# Nanobody mutations against glucose-inhibited division protein B

The target is glucose-inhibited division protein B from Thioalkalivibrio: MQLGEKIVLKGINAVWLGLAMTALLVACGGERVSPVTLEQLAASAPAFNGELVETEGVVNRFDDPEHYWLEDDAINRVAVKPGSAVRDHLGENLRVVGRFSYHPEEGRRIEIDAAATAALRASP

The starting nanobody, numbered sequentially along its chain: EVQLVESGGGVVQPGGSLRLSCVASRIGYILYEVAWYRQTPGNQRDWLATIDRGGNTFYADSVKGRFTVSRDNAKNTVYLQMNSLRPEDTALYYCRDLLLDYWGQGTLVTVSS

All structures here, and all gains or losses in binding, are computed rather than measured.

## Gly54→Asn and Phe58→Glu

Q: In the binder's CDR2, Gly54 makes no lasting contact and Phe58 rests on the target's Pro104. Is binding preserved with Gly54→Asn and Phe58→Glu?

A: No, it is predicted to fall, so the starting design remains the reference for comparison. Asn54 finds no partner, and Glu58 still meets Pro104, though a carboxylate probably suits that nonpolar ring poorly. The binder's Glu33 also loses its hydrogen bond to the target's Tyr102.

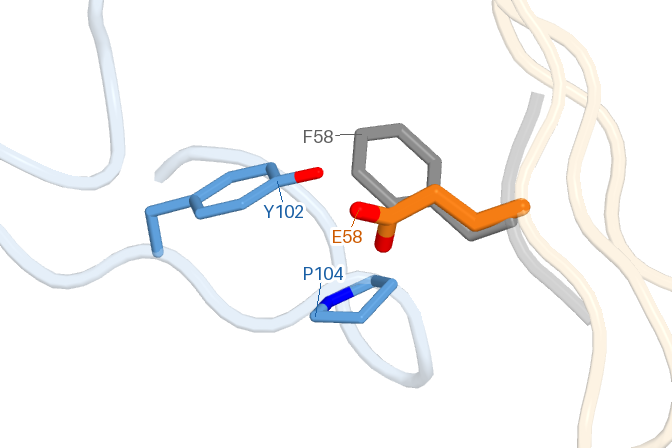
Phe58→Glu near Tyr102 and Pro104, with the old side chain gray, the new one orange and target residues blue. The close-ups each come from a single predicted structure, whose polar contacts are dashed; only those that persist from model to model count as bonds in the text.

## Thr50→Val and Leu99→Phe

Q: Thr50 in CDR2 hydrogen-bonds to the backbone of the target's Pro104, while Leu99 in CDR3 lies against target residues Trp69, Arg77 and Ala79. What are Thr50→Val and Leu99→Phe likely to do to binding?

A: Likely diminish it greatly. Valine touches Pro104 but lacks the hydroxyl for that bond. Phe99 additionally reaches the target's Val78, yet may be too bulky. Either mutation could be responsible.

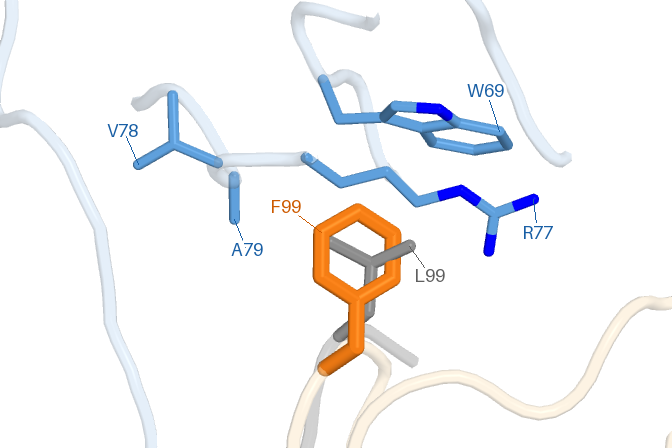
Leu99→Phe beside the target's Trp69, Arg77, Val78 and Ala79.

## Gly54→Asn and Leu100→Ile

Q: Gly54 has no steady partner. Leu100 in CDR3 touches the target's Phe62 and forms a backbone hydrogen bond with its His67. Where does a variant with Gly54→Asn and Leu100→Ile stand?

A: Ahead in predicted binding, and it becomes the reference. Asn54 now hydrogen-bonds to the backbone of the target's Ala42. Ile100 keeps leucine's contacts and adds packing against the target's His67 and Trp69, suggesting that its branched shape fits these rings. Both changes may contribute.

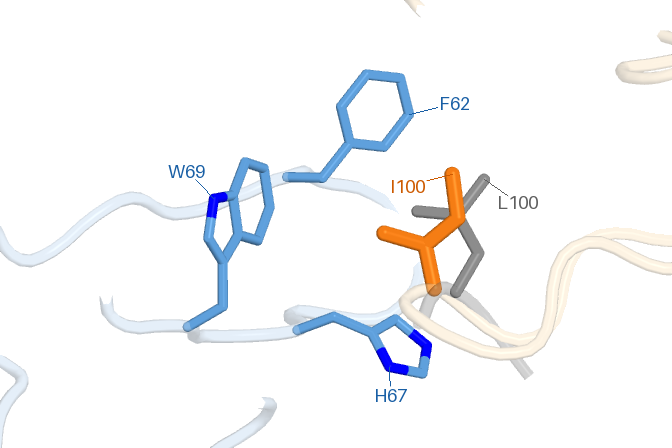
Leu100→Ile with the target's Phe62, His67 and Trp69.

## Ile30→Trp and Leu98→Val

Q: The backbone of Ile30 in CDR1 bonds to the target's Arg77, and Leu98 in CDR3 spans target residues Glu105, Glu106 and Gly107. True or false: Ile30→Trp with Leu98→Val would favor binding.

A: False; the prediction strongly disfavors it. Trp30 only grazes Arg77. Val98 retains just Glu106, and the binder's framework Tyr37 loses its bond to the Glu105 backbone. Valine may be too short to cover this stretch.

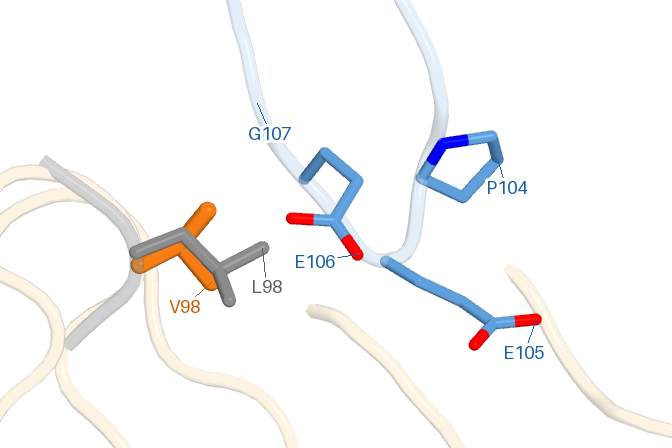
Leu98→Val along target residues Pro104 to Gly107.

## Ile30→His and Tyr102→Arg

Q: Ile30 has its backbone bond to the target's Arg77, and the binder's own Tyr102, in CDR3, leans on the target's Phe62. What verdict would you give Ile30→His with Tyr102→Arg?

A: Unfavorable; predicted binding goes down. His30 scarcely reaches Arg77. Arg102 leaves Phe62 to touch the target's Pro65 and bond to its Asp64 backbone. No salt bridge forms despite the nearby acids, so the new charge may bring little benefit.

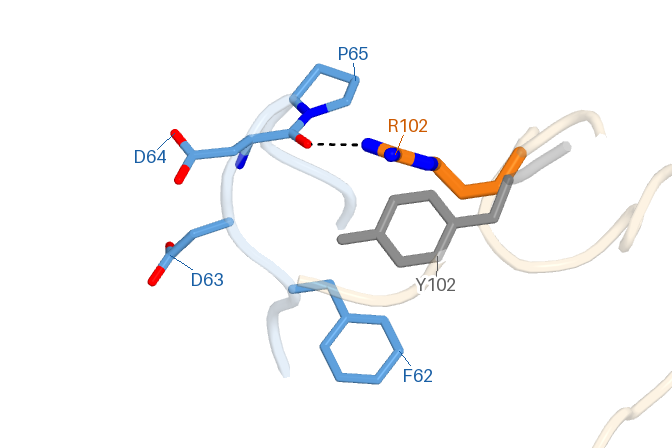
The binder's Tyr102→Arg beside target residues Phe62 to Pro65.

## Asp52→Tyr and Ile100→Val

Q: Asp52 in CDR2 forms a salt bridge with the target's Arg108, and Ile100 sits against its Phe62, His67 and Trp69. Does binding survive Asp52→Tyr and Ile100→Val?

A: It is predicted to drop sharply. Tyr52 trades the bridge for packing on the target's Arg108 and Tyr102. It also hydrogen-bonds to that tyrosine, possibly displacing the binder's Glu33, which loses its own bond there. Val100 gives up both Trp69 and the backbone bond to His67.

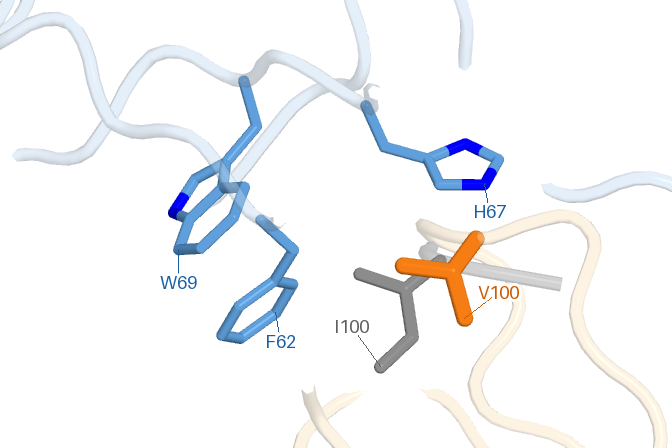
Ile100→Val with the target's Phe62, His67 and Trp69.

## Phe58→Asp and Ile100→Pro

Q: Phe58 covers the target's Tyr102 and Pro104, while Ile100 meets its Phe62, His67 and Trp69. How are Phe58→Asp and Ile100→Pro likely to affect binding?

A: They should weaken it greatly, by this prediction. Asp58 keeps only Pro104, again putting charge against a nonpolar ring. Pro100 retains the backbone bond to His67 but stops packing against it. Proline's rigidity may distort CDR3, since the binder's Leu98 also loses the target's Glu106.

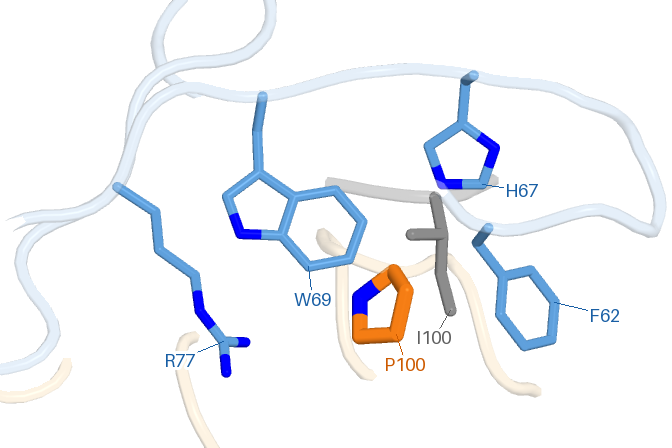
Ile100→Pro near the target's Phe62, His67, Trp69 and Arg77.

## Ile100→Thr and Asp101→Glu

Q: Ile100 contacts the target's Phe62, His67 and Trp69, and its CDR3 neighbor Asp101 just brushes His67. Where do Ile100→Thr and Asp101→Glu put this variant?

A: Ahead of the reference in modelled binding, and both mutations carry forward. Thr100 packs only against Trp69 but keeps the backbone bond to His67. Glu101 lies along His67 and forms a salt bridge with the target's Lys81. Its extra methylene plausibly supplies the reach, although the pair is not tested separately.

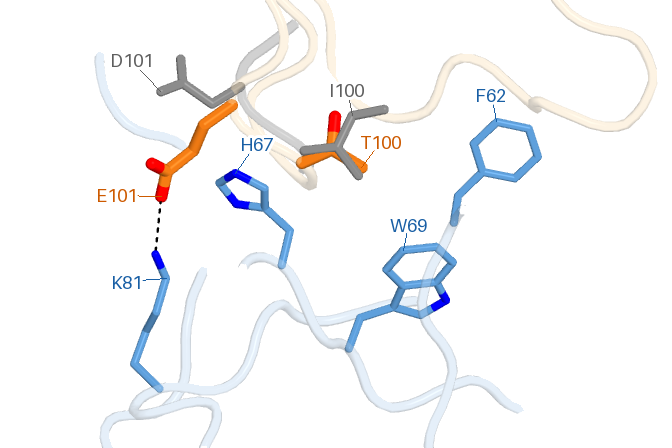
Ile100→Thr and Asp101→Glu with the target's Phe62, His67, Trp69 and Lys81.

## Glu33→Leu and Glu101→Asn

Q: Glu33 in CDR1 pairs with the target's Arg108 and hydrogen-bonds to the target's Tyr102. Glu101 pairs with its Lys81. True or false: Glu33→Leu with Glu101→Asn would favor binding.

A: False; predicted binding is far poorer. No reliable bound structure emerges, so new contacts cannot be read. Removing acids that face positive target residues is a plausible cause.

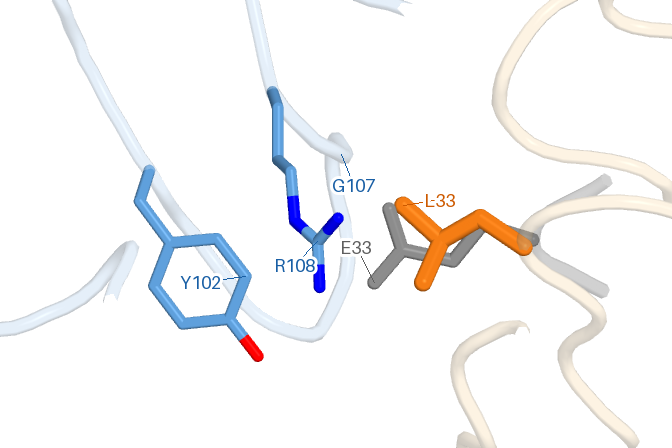
Glu33→Leu near the target's Tyr102, Gly107 and Arg108.

## Glu33→Tyr and Leu98→His

Q: Glu33 engages the target's Tyr102 and Arg108, and Leu98 lines target residues Glu105 to Gly107. What is your verdict on Glu33→Tyr with Leu98→His?

A: Very unfavorable for predicted binding. Again the binder cannot be placed with confidence. Tyrosine cannot replace the charge facing Arg108, and histidine makes a greasy contact polar, but their shares of the loss are unknown.

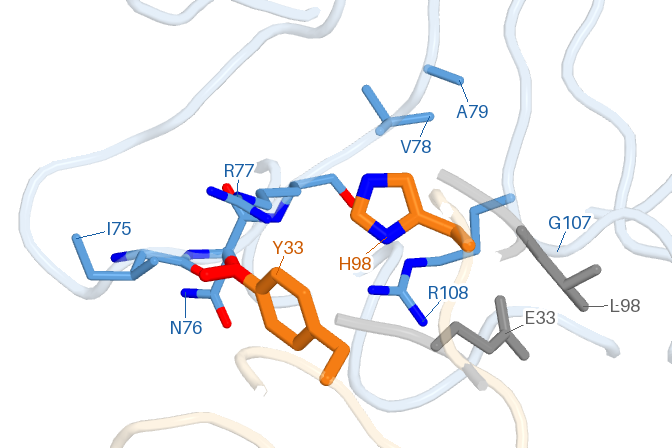
Leu98→His and Glu33→Tyr with target residues Ile75 to Ala79, Gly107 and Arg108.

## Ile27→Thr and Thr100→Leu

Q: Ile27 in CDR1 has no steady contact. Thr100 touches the target's Trp69 and bonds through its backbone to the target's His67. Is binding preserved with Ile27→Thr and Thr100→Leu?

A: No, the prediction is a reduction. Thr27 has no partner either, while Leu100 exchanges both of threonine's contacts for the target's Phe62. A more hydrophobic residue may gain nothing here if it misses Trp69.

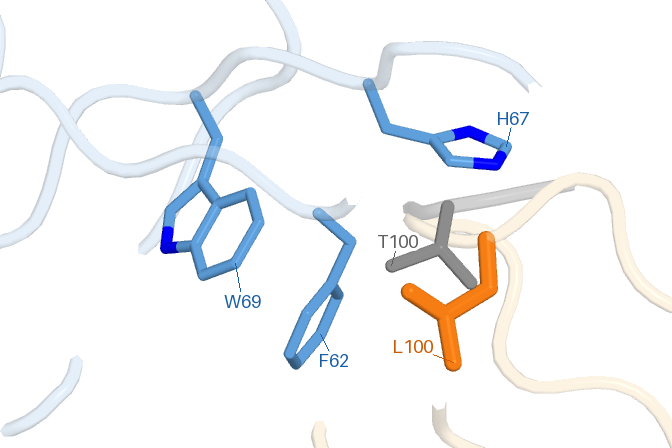
Thr100→Leu with the target's Phe62, His67 and Trp69.

## Ile27→Thr and Leu98→His

Q: Ile27 makes no lasting contact, whereas Leu98 runs along the target's Glu105 to Gly107. What would you expect Ile27→Thr and Leu98→His to do to binding?

A: Likely diminish it severely. Thr27 stays unengaged. His98 gains hydrogen bonds to the Glu105 and Gly107 backbones but no longer packs against Glu105. Since Thr27 also appeared in the previous, milder loss, histidine is the likelier culprit: its bonds may not repay burying a polar ring.

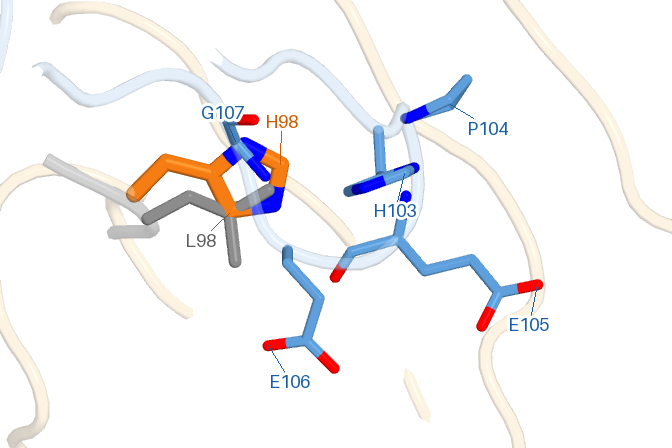
Leu98→His along target residues His103 to Gly107.

## Arg53→Gly and Leu98→Val

Q: Arg53 in CDR2 only skims the target's Ile75, and Leu98 covers its Glu105 to Gly107. Where does the variant with Arg53→Gly and Leu98→Val stand?

A: Far behind the reference in predicted binding, with no trustworthy arrangement of the complex. Glycine may loosen CDR2, but Val98 has now featured in another large loss, hinting that leucine's length matters.

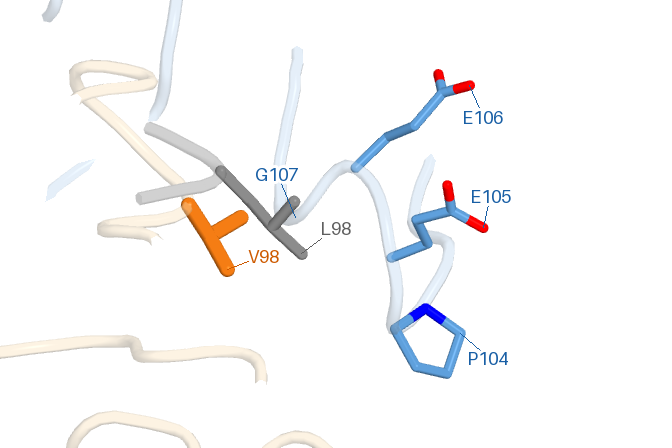
Leu98→Val beside target residues Pro104 to Gly107.

## Phe58→Asp and Glu101→Asp

Q: Phe58 rests on the target's Tyr102 and Pro104, and Glu101 contacts its His67 and Lys81. True or false: Phe58→Asp with Glu101→Asp would favor binding.

A: False; a steep decline is predicted. Asp58 loses the target's Tyr102. The shorter Asp101 stays on His67 but swaps Lys81 for a salt bridge with the target's Arg109. That bridge may be a poorer substitute, or the acid beside Pro104 may dominate.

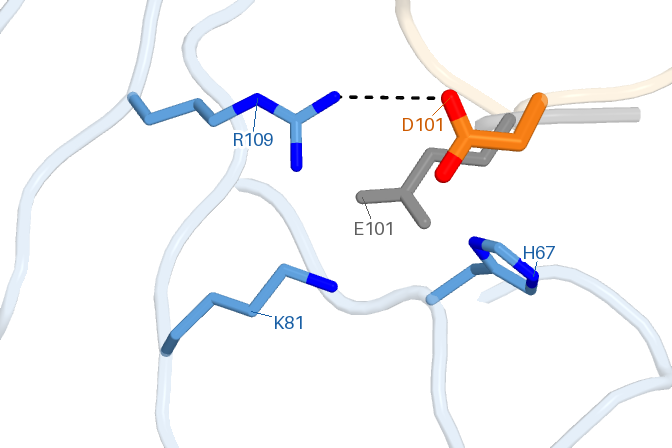
Glu101→Asp with the target's His67, Lys81 and Arg109.

## Ile30→Leu and Phe58→Val

Q: Ile30 bonds through its backbone to the target's Arg77, and Phe58 contacts the target's Tyr102 and Pro104. How would you judge Ile30→Leu with Phe58→Val?

A: Favorable; predicted binding goes up, making this the reference. Leu30 hardly touches Arg77, Val58 keeps only Pro104, and the binder's Asp52 loses its bridge to the target's Arg108. The contacts do not explain the gain. Still, valine is nonpolar, unlike the acids tried at 58, which may suit Pro104.

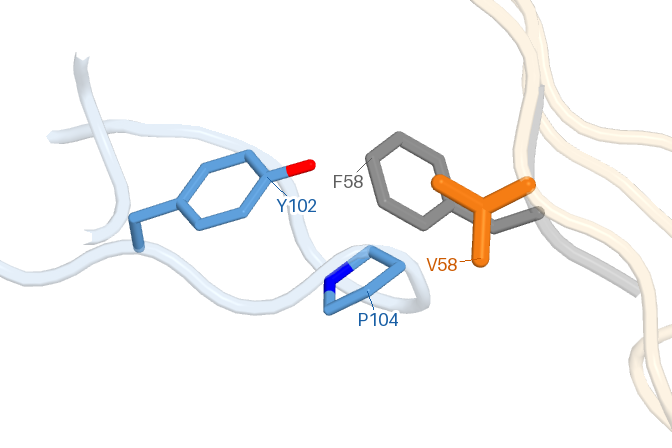
Phe58→Val near the target's Tyr102 and Pro104.

## Ile27→Gln and Tyr32→Phe

Q: In CDR1, Ile27 now grazes the target's Phe62, while Tyr32 lies against its Arg77 and hydrogen-bonds to that residue's backbone. Does binding hold up with Ile27→Gln and Tyr32→Phe?

A: No, it is predicted to be much reduced. Gln27 has no steady contact. Phe32 keeps the packing but loses the bond, suggesting that tyrosine's hydroxyl matters, though Gln27 may share the blame.

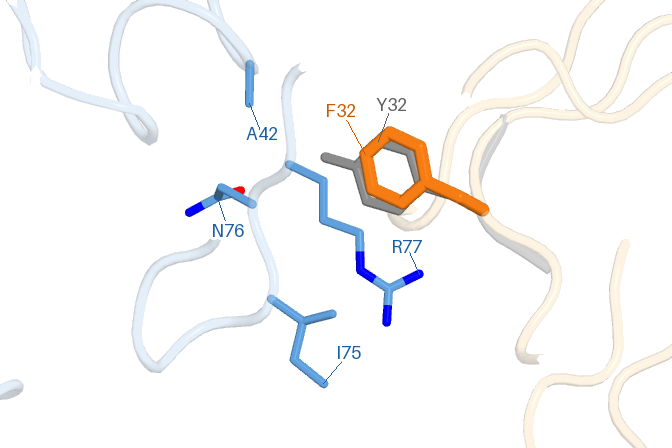
Tyr32→Phe near the target's Ala42, Ile75, Asn76 and Arg77.

## Tyr29→Phe and Leu99→Gln

Q: Tyr29 in CDR1 touches the target's Phe62, and Leu99 nestles among its Trp69, Arg77, Val78 and Ala79. What are Tyr29→Phe and Leu99→Gln likely to do to binding?

A: Likely cut it substantially. Phe29 keeps its contact, but Gln99 retains only Arg77, probably because a polar amide suits this mostly hydrophobic patch poorly. The binder's Arg26 also loses the target's Phe62 and Asp63.

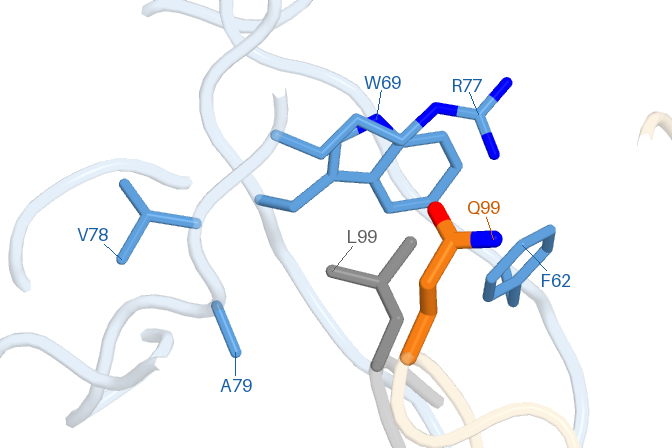
Leu99→Gln with the target's Phe62, Trp69, Arg77, Val78 and Ala79.

## Tyr32→Trp and Tyr102→Phe

Q: Tyr32 bonds to the backbone of the target's Arg77, and the binder's Tyr102 now rests on the target's Asp64. Where do Tyr32→Trp and Tyr102→Phe leave this variant?

A: Far behind the reference in computed binding. Trp32 spreads across the target's Ile75, Asn76 and Arg77 but lacks the hydrogen bond, and Phe102 only brushes Asp64. As with Phe32, packing seems unable to replace the hydroxyl, though neither variant isolates it.

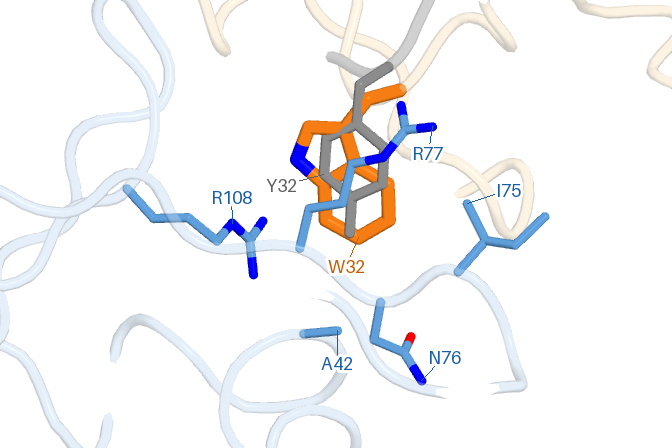
Tyr32→Trp near the target's Ala42, Ile75, Asn76, Arg77 and Arg108.

## What this target wants from a binder

The best design carries Ile30→Leu, Gly54→Asn, Phe58→Val, Leu100→Thr and Asp101→Glu. It is predicted to bind far better than the start, with a confidently modelled interface.

Its sequence: EVQLVESGGGVVQPGGSLRLSCVASRIGYLLYEVAWYRQTPGNQRDWLATIDRNGNTVYADSVKGRFTVSRDNAKNTVYLQMNSLRPEDTALYYCRDLLTEYWGQGTLVTVSS

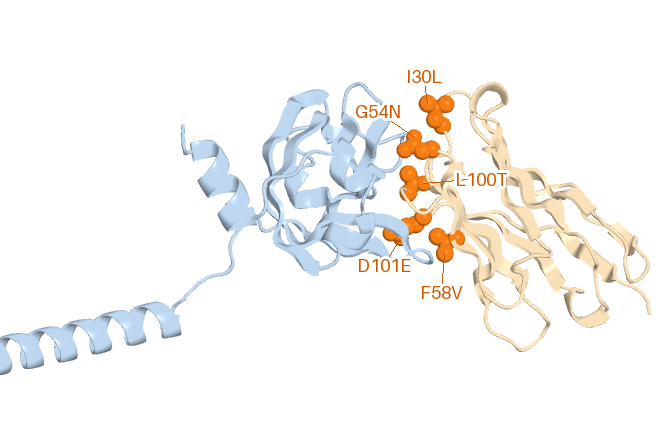
The final complex, with the target pale blue, the binder pale orange and side chains that differ from the start as orange spheres.

Because the mutations came in pairs, individual preferences are inferences. The predictions favor leucines in CDR3: Leu98 along the target's Glu105 to Gly107, and Leu99 on its Trp69 and Arg77 to Ala79. Beside them, they favor a compact Thr100 touching Trp69, and Glu101, long enough to reach the target's Lys81 as well as Arg109.

In CDR1, they favor Tyr32, with its hydroxyl for the target's Arg77 backbone, and the acid Glu33 opposite its Arg108. The binder's Val2, Arg26 and Tyr29 gather around the target's Phe62. At the target's Pro104 and Glu105, the favored design offers nonpolar Trp47 and Val58, plus backbone-bonding hydroxyls from Thr50 and Tyr37.

The predictions argue against acids at binder position 58, removing the charge at 33, losing the hydroxyl at 32 or 50, proline at 100, and polar or resized replacements at 98 and 99. Extra contacts alone do not reliably improve predicted binding.